Researcher: The target is a TM2 domain-containing protein from an unclassified Alistipes, possibly just one domain: MFLACNADKFEPAALVSIKEQLERMSDDQIVALASVNYTDPTLILVIAILLGWERLFLNDIALGILKILTCYGFGIWWLIDIFTATGRAKQYNYRRFQSTAAMLR

The starting binder is a 72-residue minibinder: SPEEEEAKAIEKEVLAEIFKAAFKVHIAKMFGGLKKAVKKAKKAAKKLKKKAKKSPKAQLYVDLLEFSLNLN

In silico complex, binder last:
């Protein structure tokens, strides 16, 4: 089911909201929400650590480019982004869930 | 399953080593010794490749480490 396959891709508070929303949806709507390709927060973390390019995968293009062009803020911006990467990936996933759910109304 | 648990343990071990290597490389970028740090990290990556054989995710992470080191 949706939650069994995707629980690790969302914050715990978001999982509660998702469960409540899914309880009010048809099977067709749930299939549509499950068809969204949610990003893997661990992979985003690895990309952040190794390349510092994770913002580009989370649709934060302007700041992603600026981070690269400023040489990762002499390492400080890179370090901050590592500690926030998994949270940002989960928040990005929830925005995609909510955007798709809004379209299905 | 025992295979999935082994693969997850390998992933966690590989992630920890990747973080150590990346941190050392980034410190070297700020303070010097980048060529030495990259050489050490490439050596560690070869050892990690052997550990990662049983986990496709760990293999992907090691491949990304090697890719990033070759950019330096």

Where does it sit?

Modeller: Its helices 1 and 3 lie on a mostly hydrophobic, helical patch of the target, including T42, L43, V46, I49, L50, L51, W53 and W78, with D40 in a loop. All structures and outcomes here are computed, not measured.

Researcher: Take H26→L + F67→I. In helix 1, H26 rests on the target's W78; in helix 3, F67 rests on its L51 and W53. Is this design predicted to bind better?

Modeller: No, predicted comparable, so the start remains the parent. L26 keeps that contact and I67 only grazes the target's L51. A new hydrogen bond from binder S68 to the target's L50 backbone may compensate.

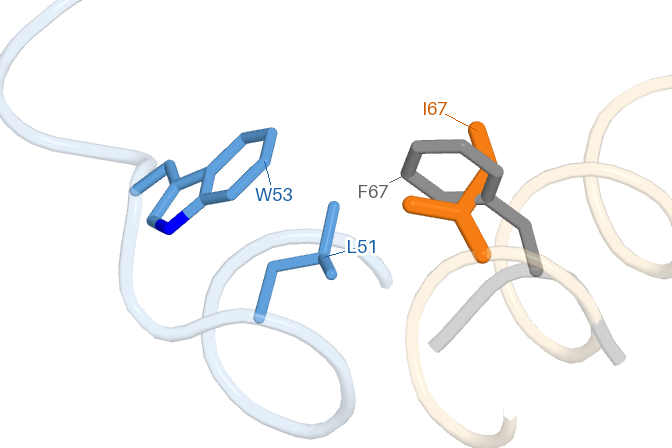
F67→I beside target L51 and W53, with the old side chain gray, the new one orange and target residues blue. The close-ups each come from a single predicted structure, whose polar contacts are dashed; the discussion ignores those that don't recur across predictions.

Researcher: M30 in helix 1 brushes the target's F74, and L64 in helix 3 skims its L43, V46 and L50. Is M30→L + L64→V a poorer binder?

Modeller: No, it is predicted to be better, and becomes the parent. L30 makes no lasting contact, but V64 nestles against the target's V46, I47, L50 and L51. Binder Y61 gains a hydrogen bond to target D40, while K57 loses its salt bridge there. Compact valine may seat the helix better, though neither edit is isolated.

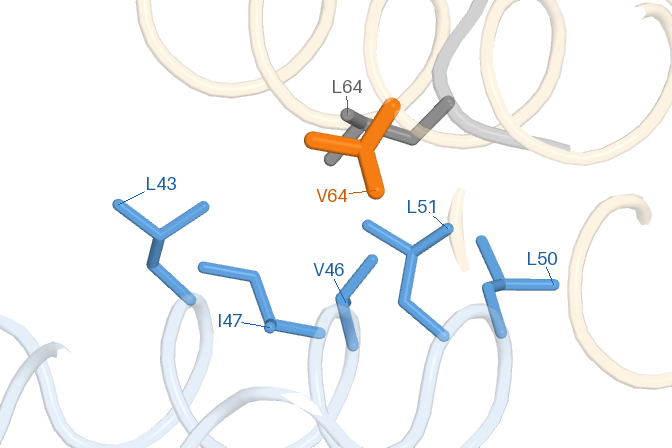
L64→V among target L43, V46, I47, L50 and L51.

Researcher: L60 in helix 3 touches the target's L43. Does L60→Q sacrifice binding strength?

Modeller: No, predicted strength improves, and the edit is kept. Q60 holds the same contact, and binder K57 now pairs with target D8. Glutamine may suit a partly exposed position, packing with its stem while its amide faces water.

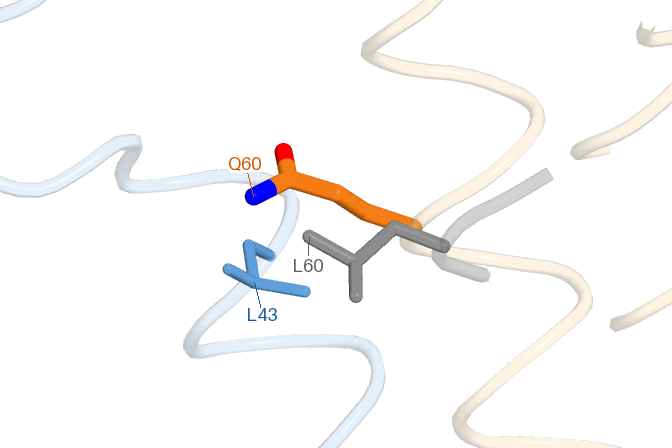
L60→Q beside target L43.

Researcher: Any benefit from V64→M, given valine's contacts with the target's V46, I47, L50 and L51?

Modeller: None. It's a large predicted liability. M64 shifts to the target's L43, V46 and I47. Helix 1 gains some contacts, but binder L15, K57 and Q60 lose theirs, suggesting that the longer side chain displaces the binder.

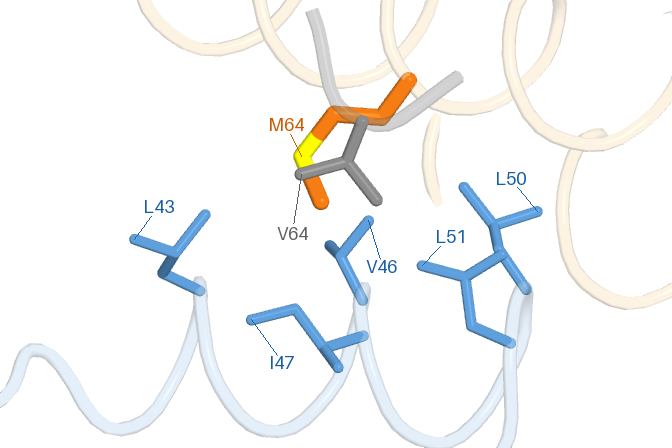
V64→M among target L43, V46, I47, L50 and L51.

Researcher: H26 now hydrogen-bonds to the target's I49 backbone besides touching W78. Q60 meets target L43, and V64 its hydrophobic cluster. Would H26→R + Q60→L + V64→I tighten or loosen the grip?

Modeller: Loosen it, in the prediction. R26 loses the hydrogen bond, L60 keeps its contact, and I64 misses target I47. Binder K57 switches from target D8 to D40, and Y61 loses its bond there. The weakened polar anchoring may be responsible.

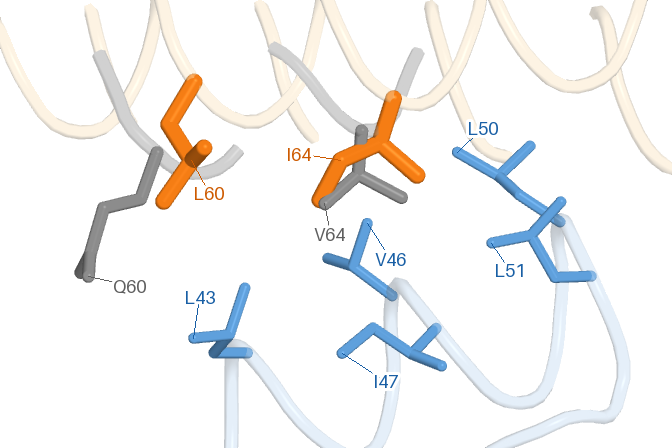
V64→I and Q60→L with target L43, V46, I47, L50 and L51.

Researcher: Suppose H26→Y + L71→M were introduced, changing that histidine and the helix 3 leucine on the target's W53. What would happen?

Modeller: Predicted binding weakens sharply. Y26 touches the target's W78 and I82, and M71 its L51 and W53. The added packing may not repay the lost backbone hydrogen bond, but the edits can't be separated.

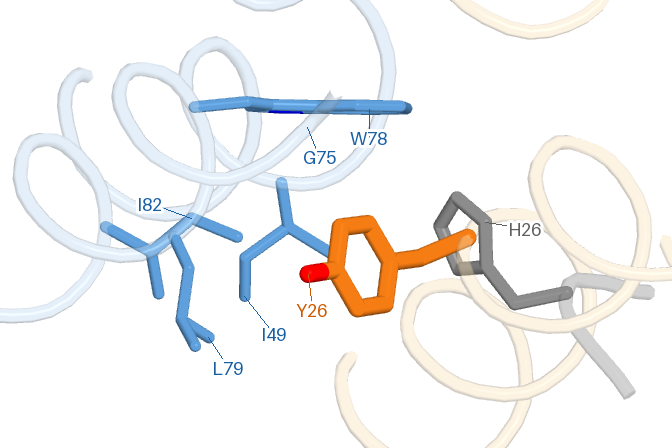
H26→Y near target I49, W78 and I82.

Researcher: I18 in helix 1 grazes the target's L50. Y61 in helix 3 bonds to its D40 and covers T42, L43 and V46. Is I18→L + Y61→L predicted to bind better?

Modeller: No, predicted far worse, with no reliable placement on the target. Leucine lacks tyrosine's ring and hydroxyl, a plausible cause, though I18→L may contribute.

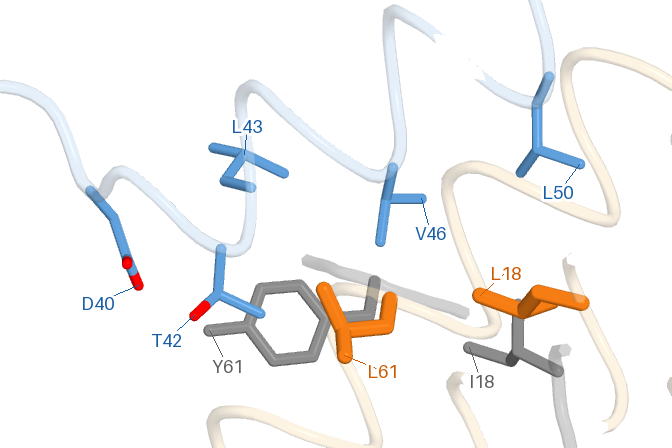
Y61→L and I18→L with target D40, T42, L43, V46 and L50.

Researcher: Is Q60→M + Y61→F + L71→V a poorer binder? The old residues meet the target's L43, the patch around D40, and W53, respectively.

Modeller: Yes, predicted much poorer. F61 keeps the ring's packing but cannot hydrogen-bond, M60 hardly reaches the target, and V71 loses contact. Binder K57 also trades target D8 for D40. These losses probably add up.

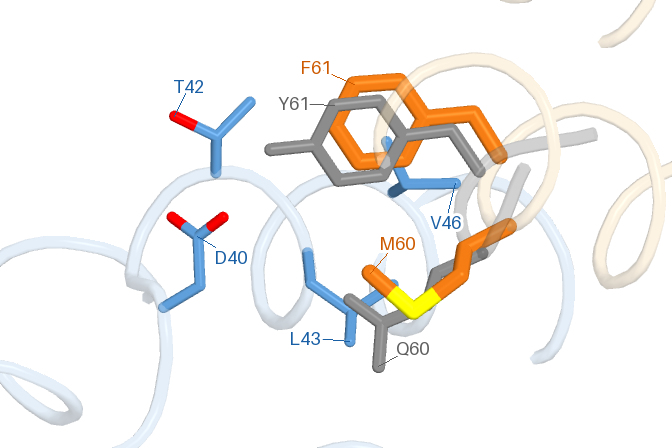
Y61→F and Q60→M with target D40, T42, L43 and V46.

Researcher: Q60 lies against the target's L43, and L65, also in helix 3, against its L50. Does Q60→N + L65→P sacrifice strength?

Modeller: Yes, heavily, by prediction, and the binding mode becomes uncertain. Proline lacks the backbone NH a helix needs, making it the likelier culprit.

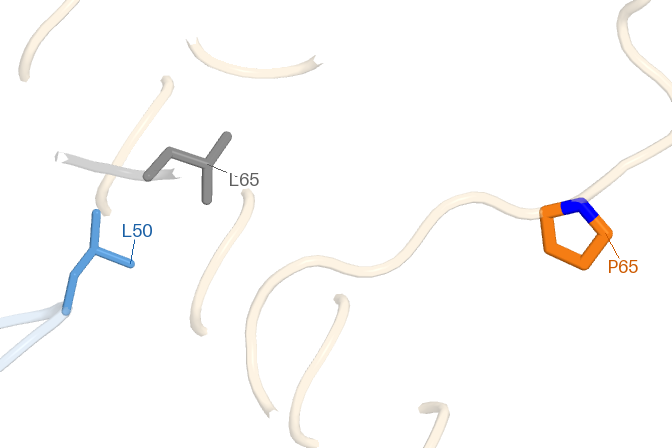
L65→P near target L50, overlaid on the parent's pose.

Researcher: Any benefit from V64→I + F67→I + S68→W? V64 fills its cluster, F67 touches the target's L51 and W53, and S68 its L50 and L51.

Modeller: None. It's a severe predicted liability, with no dependable pose. Both isoleucines appeared in designs that still docked, so I suspect tryptophan crowds a space suited to serine.

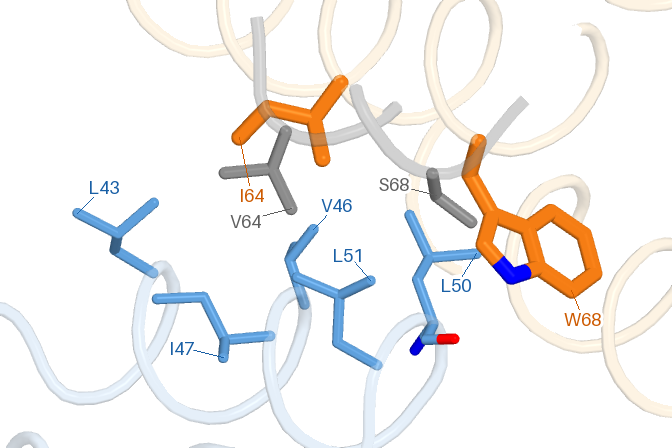
V64→I and S68→W with target L43, V46, I47, L50 and L51.

Researcher: Would Y61→N alone tighten or loosen the grip, replacing the tyrosine on the target's D40, T42, L43 and V46?

Modeller: The model expects it to loosen. N61 retains only target V46, and binder V64 slips off target L50. Asparagine is polar, but apparently too short to substitute.

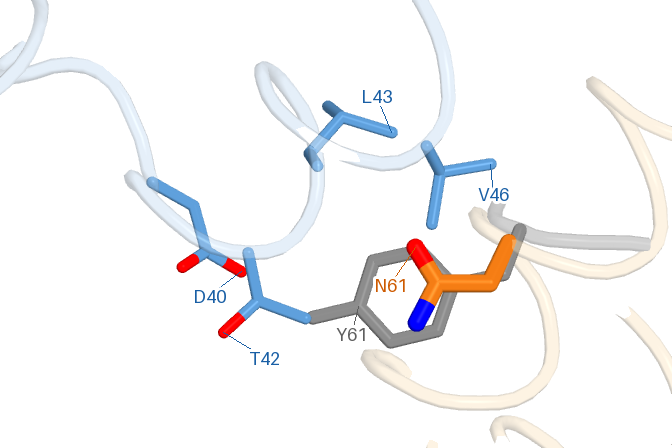
Y61→N with target D40, T42, L43 and V46.

Researcher: Suppose Y61→M replaced that tyrosine instead. What would happen?

Modeller: Modelled binding weakens. M61 reaches the target's T42 and V46 but loses L43 and the D40 bond, and binder K57 loses its salt bridge. Hydrophobic length alone seems insufficient.

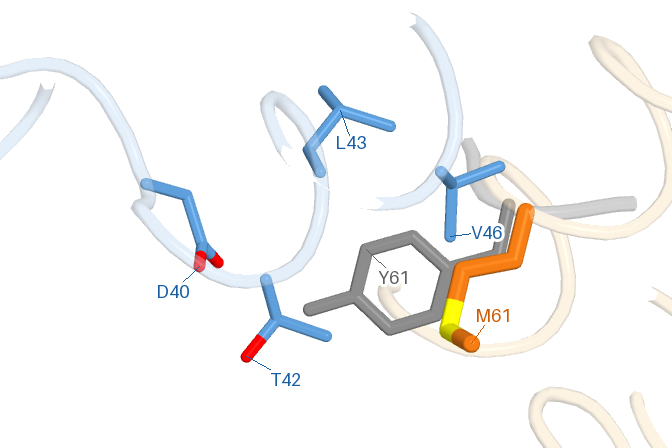
Y61→M with target D40, T42, L43 and V46.

Researcher: I18 makes only glancing contact with the target's L50. Is I18→T predicted to bind better?

Modeller: No, predicted far worse. T18 grazes the same residue and binder A22 gains contact with it, so the contacts don't explain this. Isoleucine may support the binder's own core.

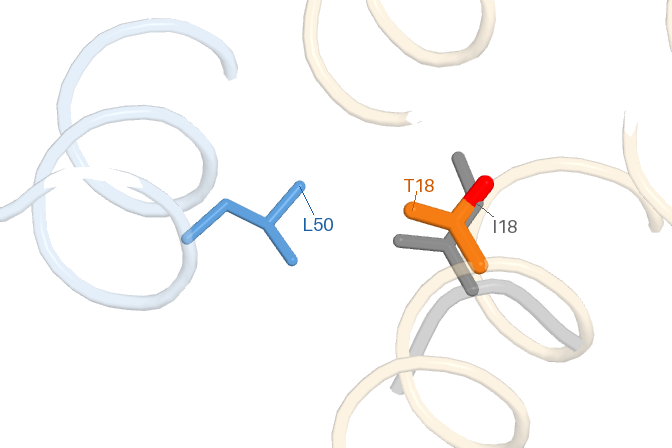
I18→T beside target L50.

Researcher: L65 sits on the target's L50 and L71 on its W53. Is L65→I + L71→A a poorer binder?

Modeller: Yes, predicted far poorer, with no trustworthy pose. Isoleucine branches closer to the backbone and alanine has little reach, so either could undermine helix 3's packing.

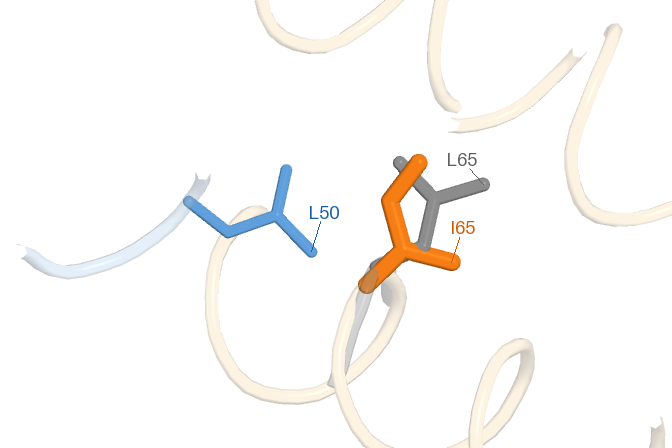
L65→I beside target L50.

Researcher: E4 and I27 in helix 1, and N72 at the binder's tail, have no stable target contact. Does E4→A + I27→G + N72→Q sacrifice strength?

Modeller: No, predicted strength improves, and this becomes the parent. The new residues make no stable contact either, so any effect is presumably indirect, and no single edit can take credit.

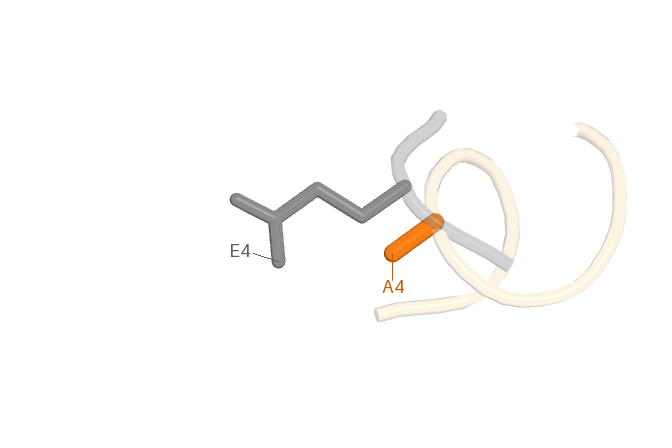
E4→A, with no target residue near enough to draw.

Researcher: Any benefit from Y61→I? The tyrosine still bonds to the target's D40 and covers T42, L43 and V46.

Modeller: None. It's a major predicted liability. I61 keeps only target V46, while binder H26 loses its hydrogen bond and Q60 its packing. A short, branched side chain seems to unsettle both helices' contacts.

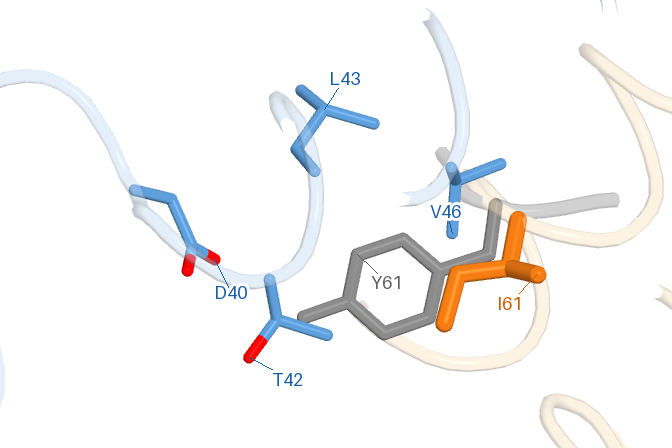
Y61→I with target D40, T42, L43 and V46.

Researcher: Would H26→L alone tighten or loosen the grip? Histidine holds the target's I49 backbone and W78.

Modeller: Loosen it, the prediction says. L26 keeps neither contact. This edit was part of a neutral pair earlier, perhaps because the starting histidine had no hydrogen bond to lose.

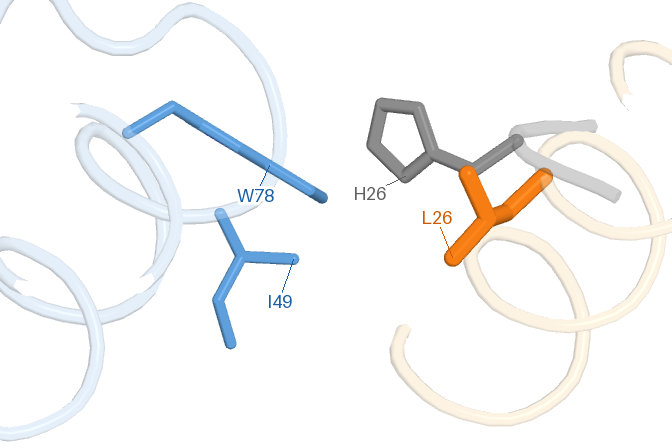
H26→L with target I49 and W78.

Researcher: Suppose K57→H + Q60→S + V64→H were introduced into helix 3. The old residues engage the target's D8, its L43, and its V46, I47 and L50, respectively.

Modeller: Predicted binding falls steeply, leaving no convincing pose. Mostly neutral H57 would replace a salt bridge poorly, S60 is short, and H64 puts a polar ring among hydrophobic residues. Any could contribute.

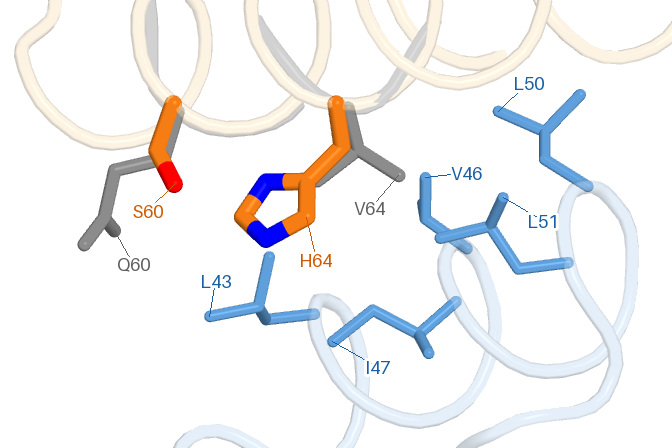
V64→H and Q60→S with target L43, V46, I47, L50 and L51, overlaid on the parent's pose.

Researcher: F19 in helix 1 leans on the target's I49. Is F19→W predicted to bind better?

Modeller: No, predicted worse. W19 keeps that contact, and binder I18 gains the target's V46 and L50. The contacts offer no clear reason, though the larger ring may fit awkwardly.

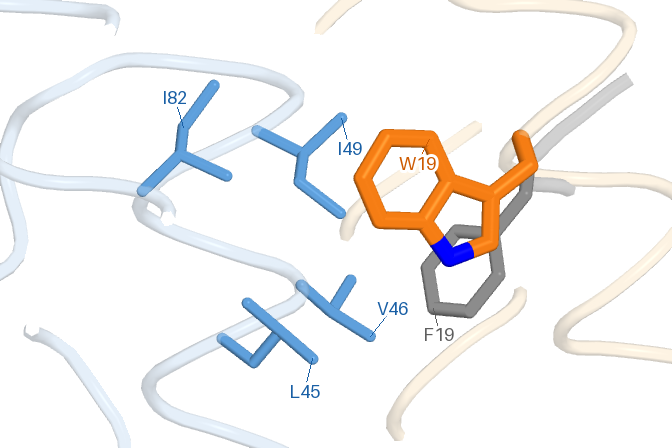
F19→W with target L45, V46, I49 and I82.

Researcher: Which design comes out best overall?

Modeller: The one carrying E4→A + I27→G + M30→L + L60→Q + L64→V + N72→Q, predicted to bind far better than the start, with a confidently modelled interface: SPEAEEAKAIEKEVLAEIFKAAFKVHGAKLFGGLKKAVKKAKKAAKKLKKKAKKSPKAQQYVDVLEFSLNLQ

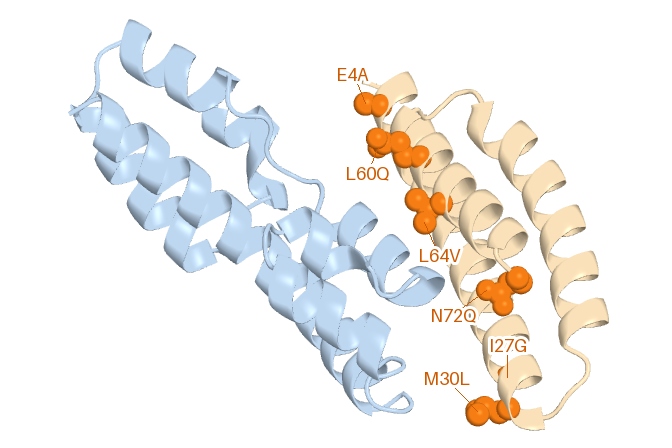
The final complex, target pale blue and binder pale orange, with changed side chains as orange spheres.

Researcher: So what does this target want from a binder?

Modeller: The predictions favor close hydrophobic packing with a few polar anchors. On helix 3, that means compact valine at 64 against the target's V46, I47 and L50, and tyrosine at 61, whose ring packs while its hydroxyl bonds to target D40. Glutamine suits 60, with K57 reaching target D8. Binder L65, F67, small S68 and L71 cover the target's L50, L51 and W53, though they were only changed in combinations.

On helix 1, they favor histidine at 26 for the target's I49 backbone and W78, phenylalanine at 19, and isoleucine at 18 despite its light contact. They argue against replacing Y61, lengthening 64 or enlarging 19, and, less certainly, against proline in helix 3, bulk at 68 and shrinking 71.